# Side-chain replacements in a minibinder against a GIY-YIG domain-containing protein

The target was a GIY-YIG domain-containing protein.

Target sequence: MKPGFIYIVTNKNNTALYIGVTSKLPTRILEHKKKKFKNSFTAKYNLDKLVYWESIQDIGDAIGREKQLKGGSRQKKLDLINSINPDWNDLYESILSVMDL

Starting binder sequence: QDRVYPVADLVRLVREFYGEEIAERFRELMRRADAELARGADATGSLEDDRAWDAMMAIVERLA

Structure prediction before any mutation:
């Protein structure tokens, strides 16, 4: 089974969210931080602070989880973040440590 | 290396190396997410958008 990750990134002021699904979380977050795409939403909105992530053992189940988050309210996403990261710290360095990178 | 690439140029190169479907998926991801964020909604990606991101980053790495 190939693992999948669901993640949420936000801006400095915690006012905009991007929810994504990926098989390679550290690489994807670094891509958000690098802002390589002129006029892209990542550069325009500065969505590069990782505030939530979860691993799912099977990438197919991550698709189901993604649909749940897409269908949910913004408040449900905020509740999810606050449940594990109430200070809204950037979790990027912690995933590098856990994933030995 | 912090070089910033125009999205249109990246879309063209992705089309050349990875085909029309992946290039259009990348273009649509950028357009859709920008539209969602502009109206105050949360932006979301899908697993298929993940592949378009991968193709685009491969192009960026080749340009470096």

All structures and binding changes were computational predictions, not laboratory measurements.

## The binder strand and helical faces

The first candidate combined the binder replacements A43I and D50T. A43 had paired with the backbone of target L17 and I19 and lain against Y18, while D50 had hydrogen-bonded to target T22 and formed a salt bridge with R28. With both in place, the binder was predicted to underperform the starting sequence, which remained the working design. No reliable pose emerged, but losing the salt bridge was a plausible cost.

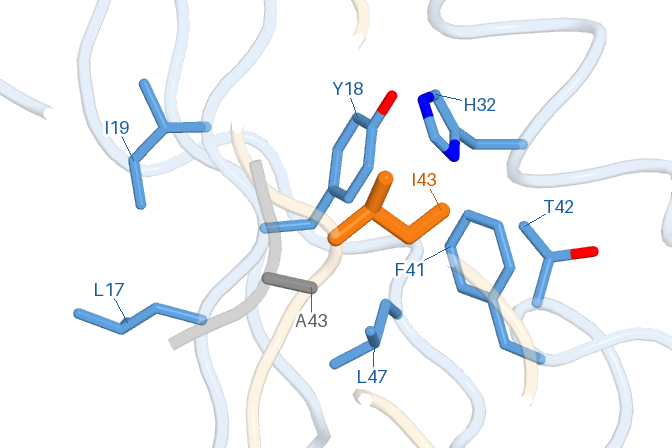
A43I overlaid on the earlier pose near target L17, Y18 and I19, with the old side chain gray, the new one orange and target residues blue. Dashes in these pictures mark polar contacts in a single prediction; the text counts only contacts that most of the models share.

M56W and M57Y replaced two methionines that rested on target F37, with M57 also touching target E31. Computed binding was sharply down. The complex could not be placed with confidence; two large rings may have crowded a surface that accommodated flexible chains.

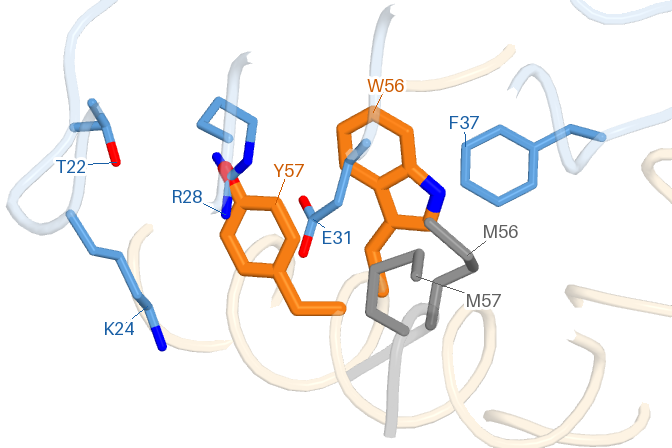
M56W and M57Y overlaid on the earlier pose near target E31 and F37.

A33W enlarged an alanine facing target F41, and D50Y removed the carboxylate that engaged target T22 and R28. Introducing the pair was expected to weaken binding. The pose was uncertain, leaving crowding and lost charge pairing as possible causes.

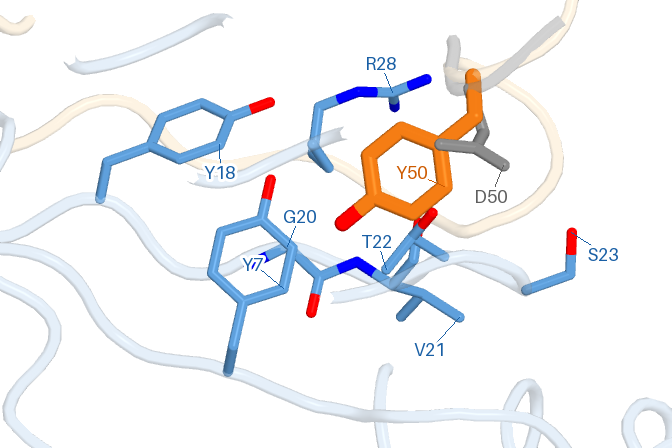
D50Y overlaid on the earlier pose near target T22 and R28.

D2G altered a residue that only grazed target K36, and A43G removed the methyl group beside target Y18. This variant's modelled binding fell far below the working design's. No dependable structure resulted, although glycine's flexibility could have loosened the strand pairing.

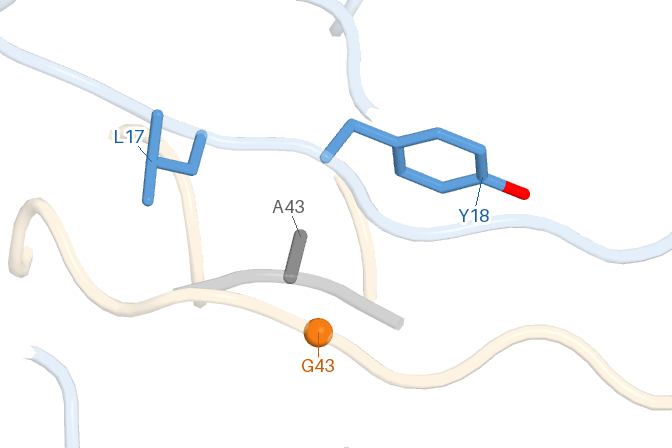
A43G overlaid on the earlier pose beside target L17 and Y18.

## The target's aromatic patch and lysine-rich loop

F26L changed a residue without steady target contact, and L29F one that scarcely reached target Y18 and F41. With these in place, the binder was predicted to outbind the working design by a wide margin, and both were carried forward. F29 packed against both target rings, and binder W53 gained a hydrogen bond to target E31. Better filling of the aromatic patch may have helped in this background, though neither replacement was tested alone.

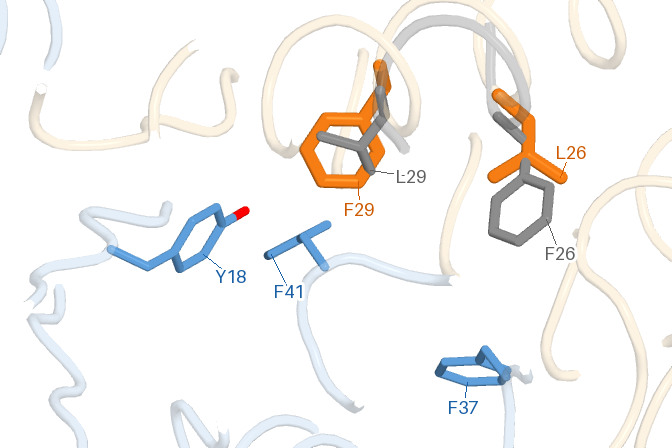
F26L and L29F with target Y18, F37 and F41.

V4S replaced a valine lying against target K38, and A64D a terminal alanine with no stable partner. Predicted binding was up, and both entered the working design. S4 lay against target K36, which also gained a salt bridge from binder D64 and a hydrogen bond from the backbone of binder R3. An acid near this lysine-rich loop probably improved charge complementarity.

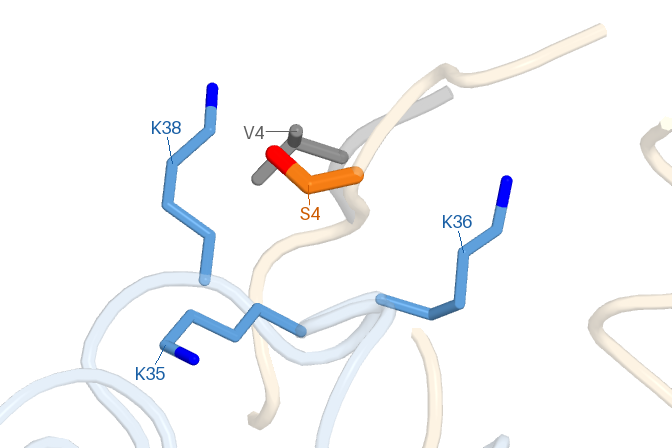
V4S beside target K35, K36 and K38.

A38Y changed a residue whose backbone hydrogen-bonded to target Y45, and M56L changed a contact with target F37. Introducing them was expected to weaken binding greatly. No trustworthy pose was obtained; the bulky tyrosine or the branched leucine may have fitted poorly.

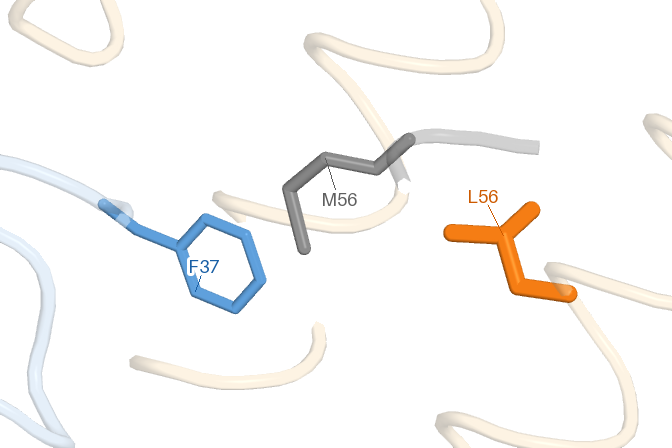
M56L overlaid on the earlier pose beside target F37.

M30Y and A33S altered two residues that packed against target F41. The variant underperformed the working design in predicted binding. Both new residues still touched F41, and Y30 also reached target S40, but contacts with target L47 and I63 disappeared. Added bulk or polarity may have shifted the binder away from those hydrophobic partners.

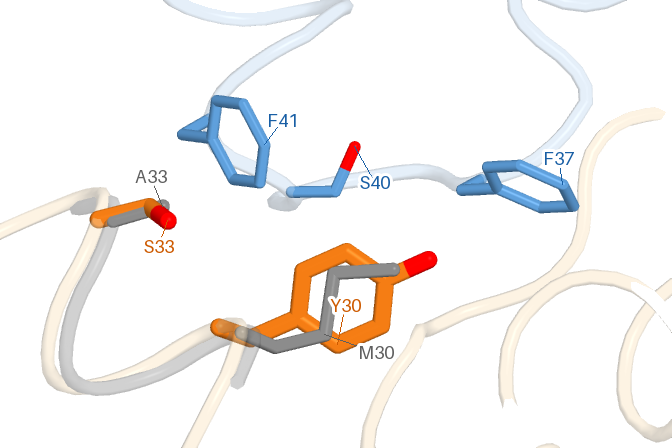
M30Y and A33S with target F37, S40 and F41.

A33Y and A43I enlarged the alanines that respectively faced target F41 and paired with target L17 and I19. With both in place, the modelled binder appeared weaker than the working design. Both side chains reached target Y18 and the strand pairing survived, but binder positions 29, 30 and 33 all lost target F41. The larger residues probably disrupted packing around that ring.

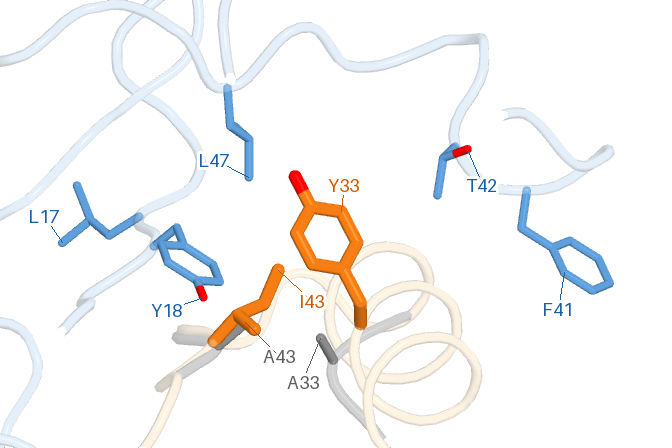
A33Y and A43I with target L17, Y18 and F41.

## The salt bridges and strand edge

D34Y removed an acid paired with target K44, and D54N one paired with target K24 and R28. The prediction put binding far down. Y34 hydrogen-bonded to the backbone of target N39 and S40, N54 made only a hydrogen bond to target R28, and the binder's N-terminal loop lost contacts with target K36. The new interactions apparently could not offset the disturbed loop or the missing charge at position 54.

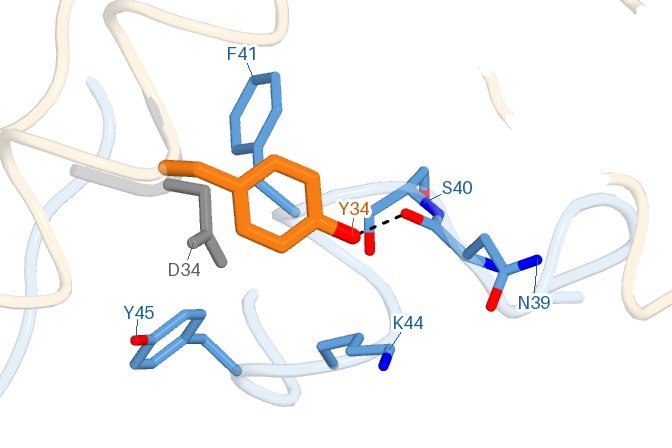
D34Y with target N39, S40, F41 and K44.

M30N replaced a hydrophobic contact with target F41, and G45A added a methyl group where the binder paired with target I19. Introducing both was predicted to weaken binding substantially. N30 hydrogen-bonded to the F41 backbone, and A45 kept its pairing while touching target Y18, but binder D50 lost its hydrogen bond to target T22. Reduced hydrophobic cover or a crowded strand could have been responsible.

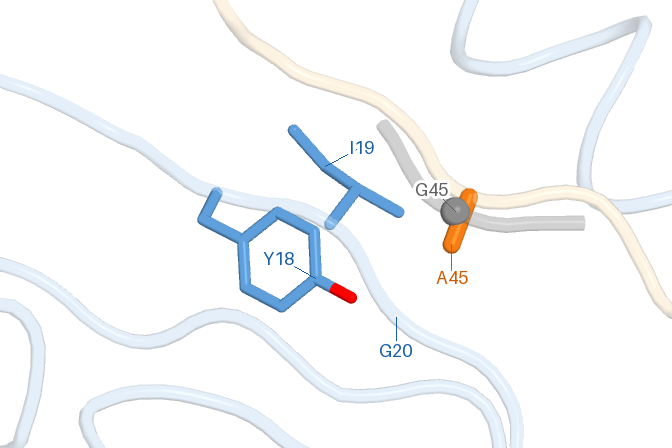
G45A beside target Y18, I19 and G20.

D50Y replaced the aspartate contacting target V21, T22 and R28, while M57R replaced the methionine on target E31 and F37. This candidate's computed binding trailed the working design's. R57 formed a salt bridge with E31 but sat near the like-charged R28. Y50 hydrogen-bonded to the backbone of target I19, which lost its pairing with binder G45. Every candidate lacking D50 ranked lower, suggesting that a short acid suited this site.

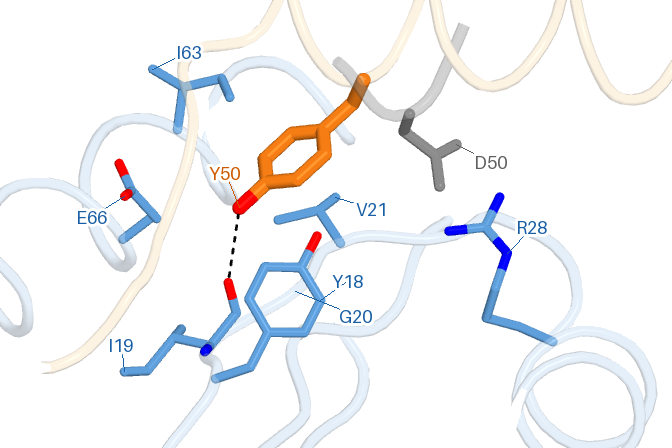
D50Y with target I19, G20, V21 and R28.

D34N neutralized the partner of target K44, and T44S trimmed a residue lying on target I19 and K70. With these in place, the binder was predicted to roughly match the working design, and neither was retained. N34 made only marginal contacts, whereas S44 preserved the packing and added a hydrogen bond to target E66. Either the K44 salt bridge mattered little or the new bond compensated.

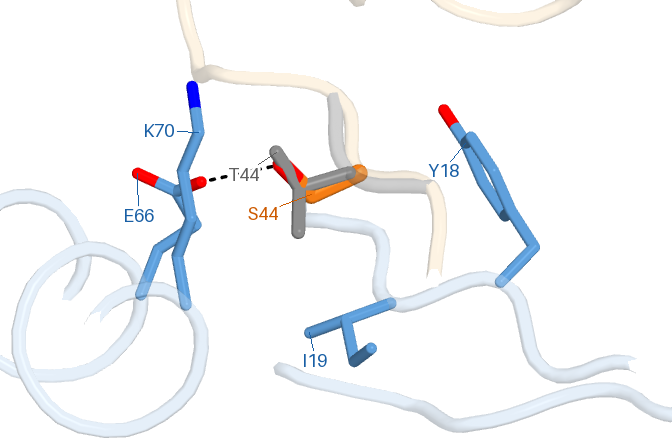
T44S with target I19, E66 and K70.

## The surfaces around target F37

P6W replaced a proline that brushed target K38, and M57F the methionine against target E31 and F37. Predicted binding was steeply down. Without a reliable pose the cause remained unclear, although both candidates with a ring at position 57 fared badly.

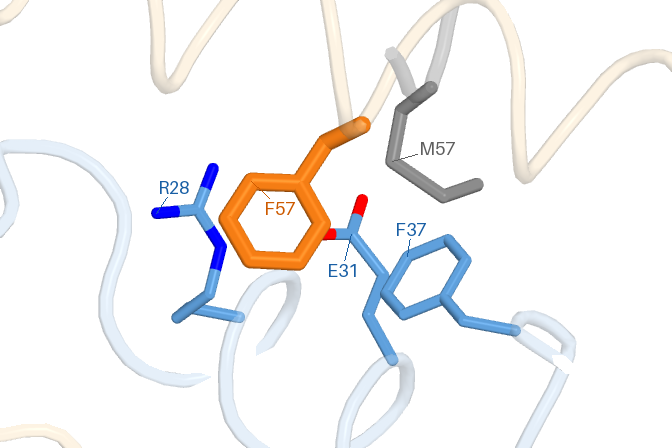
M57F overlaid on the earlier pose near target R28, E31 and F37.

L37W enlarged a leucine nestled among target F41, Y45 and L47. Alongside it, W53Y replaced a tryptophan that touched target R28, H32, F37 and T42 and hydrogen-bonded to E31. Introducing the two was expected to weaken binding severely. The resulting geometry was uncertain; tryptophan may have overfilled one site, or tyrosine underfilled the other.

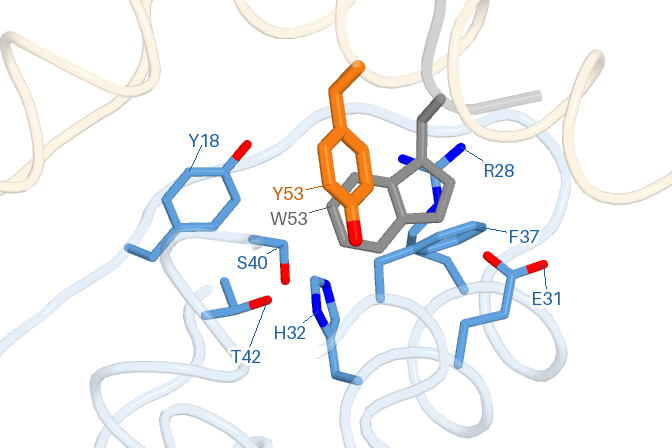
W53Y with target R28, E31, H32, F37 and T42.

L26F restored phenylalanine where leucine had made no steady target contact, and M56A shortened a side chain resting on target F37. The variant outperformed the working design in predicted binding and took its place. F26 and A56 both touched F37, as did binder M30, although binder V7 lost that contact. The small alanine may have let this ring settle among its neighbors, consistent with the poor results for candidates bearing tryptophan or leucine at position 56.

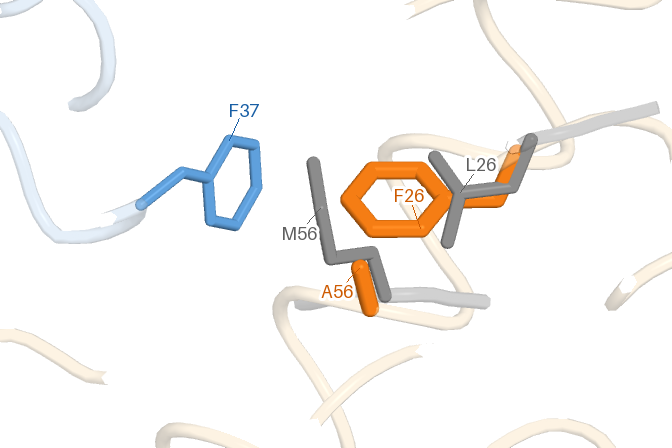
L26F and M56A around target F37.

S4T altered the serine against target K36 and K38, and F29L removed the ring packed on target Y18 and F41. With both in place, modelled binding appeared about level with the working design, which was kept. T4 retained both lysine contacts, while L29 hardly reached either ring. New packing of binder A43 on target Y18 and binder L47 on target V21 may have compensated, or F29 may have mattered less with F26 and A56 present.

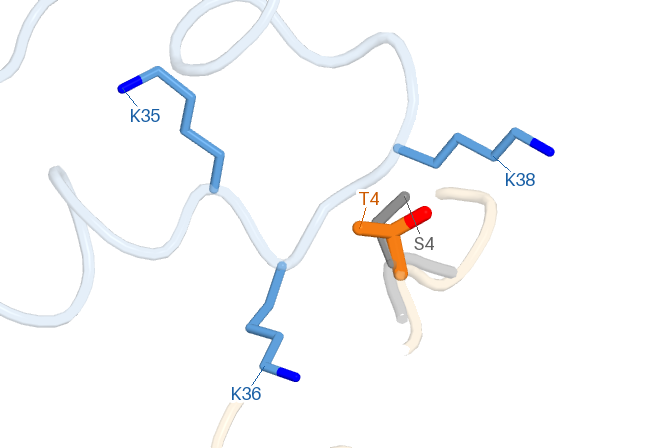
S4T beside target K35, K36 and K38.

## The whole interface

The best design carried V4S, L29F, M56A and A64D, with position 26 back at phenylalanine. Its predicted binding was far better than the starting design's, and its interface was modelled with confidence.

Final binder sequence: QDRSYPVADLVRLVREFYGEEIAERFREFMRRADAELARGADATGSLEDDRAWDAAMAIVERLD

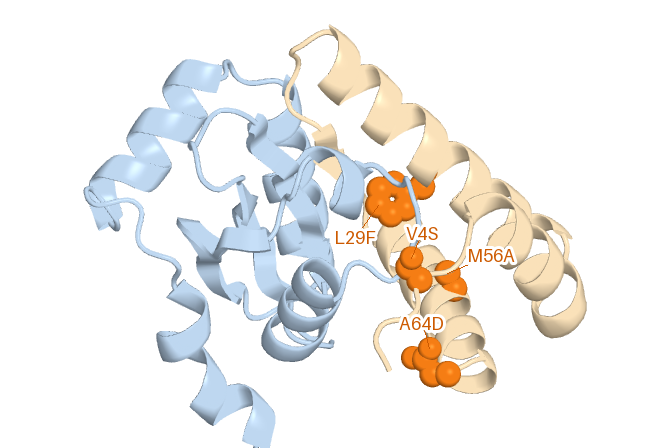
The final complex, with the target pale blue, the binder pale orange and side chains that differ from the start as orange spheres.

Because replacements came in pairs, preferences at single positions remained inferences. The predictions favored a binder strand paired with target L17 and I19, with alanine at 43, glycine at 45 and threonine or serine at 44. Around target F37 and F41, they favored hydrophobic packing by binder F26, M30, L37 and M57, with alanines at 33 and 56. Binder F29 added aromatic contact, though leucine was tolerated in the final background, and binder W53 spanned target R28, E31, H32 and F37.

The favored design also set acids against the target's basic residues: binder D50 and D54 at R28, D54 at K24, D64 at K36, and the unvaried D42 at R74 and K77. The acid at binder position 34 appeared more dispensable. The predictions disfavored candidates that put bulk at 33, 37, 43 or 56, rings at 57, glycine at 43 or alanine at 45, or that gave up M30, D50, W53 or D54, even when new contacts formed in exchange.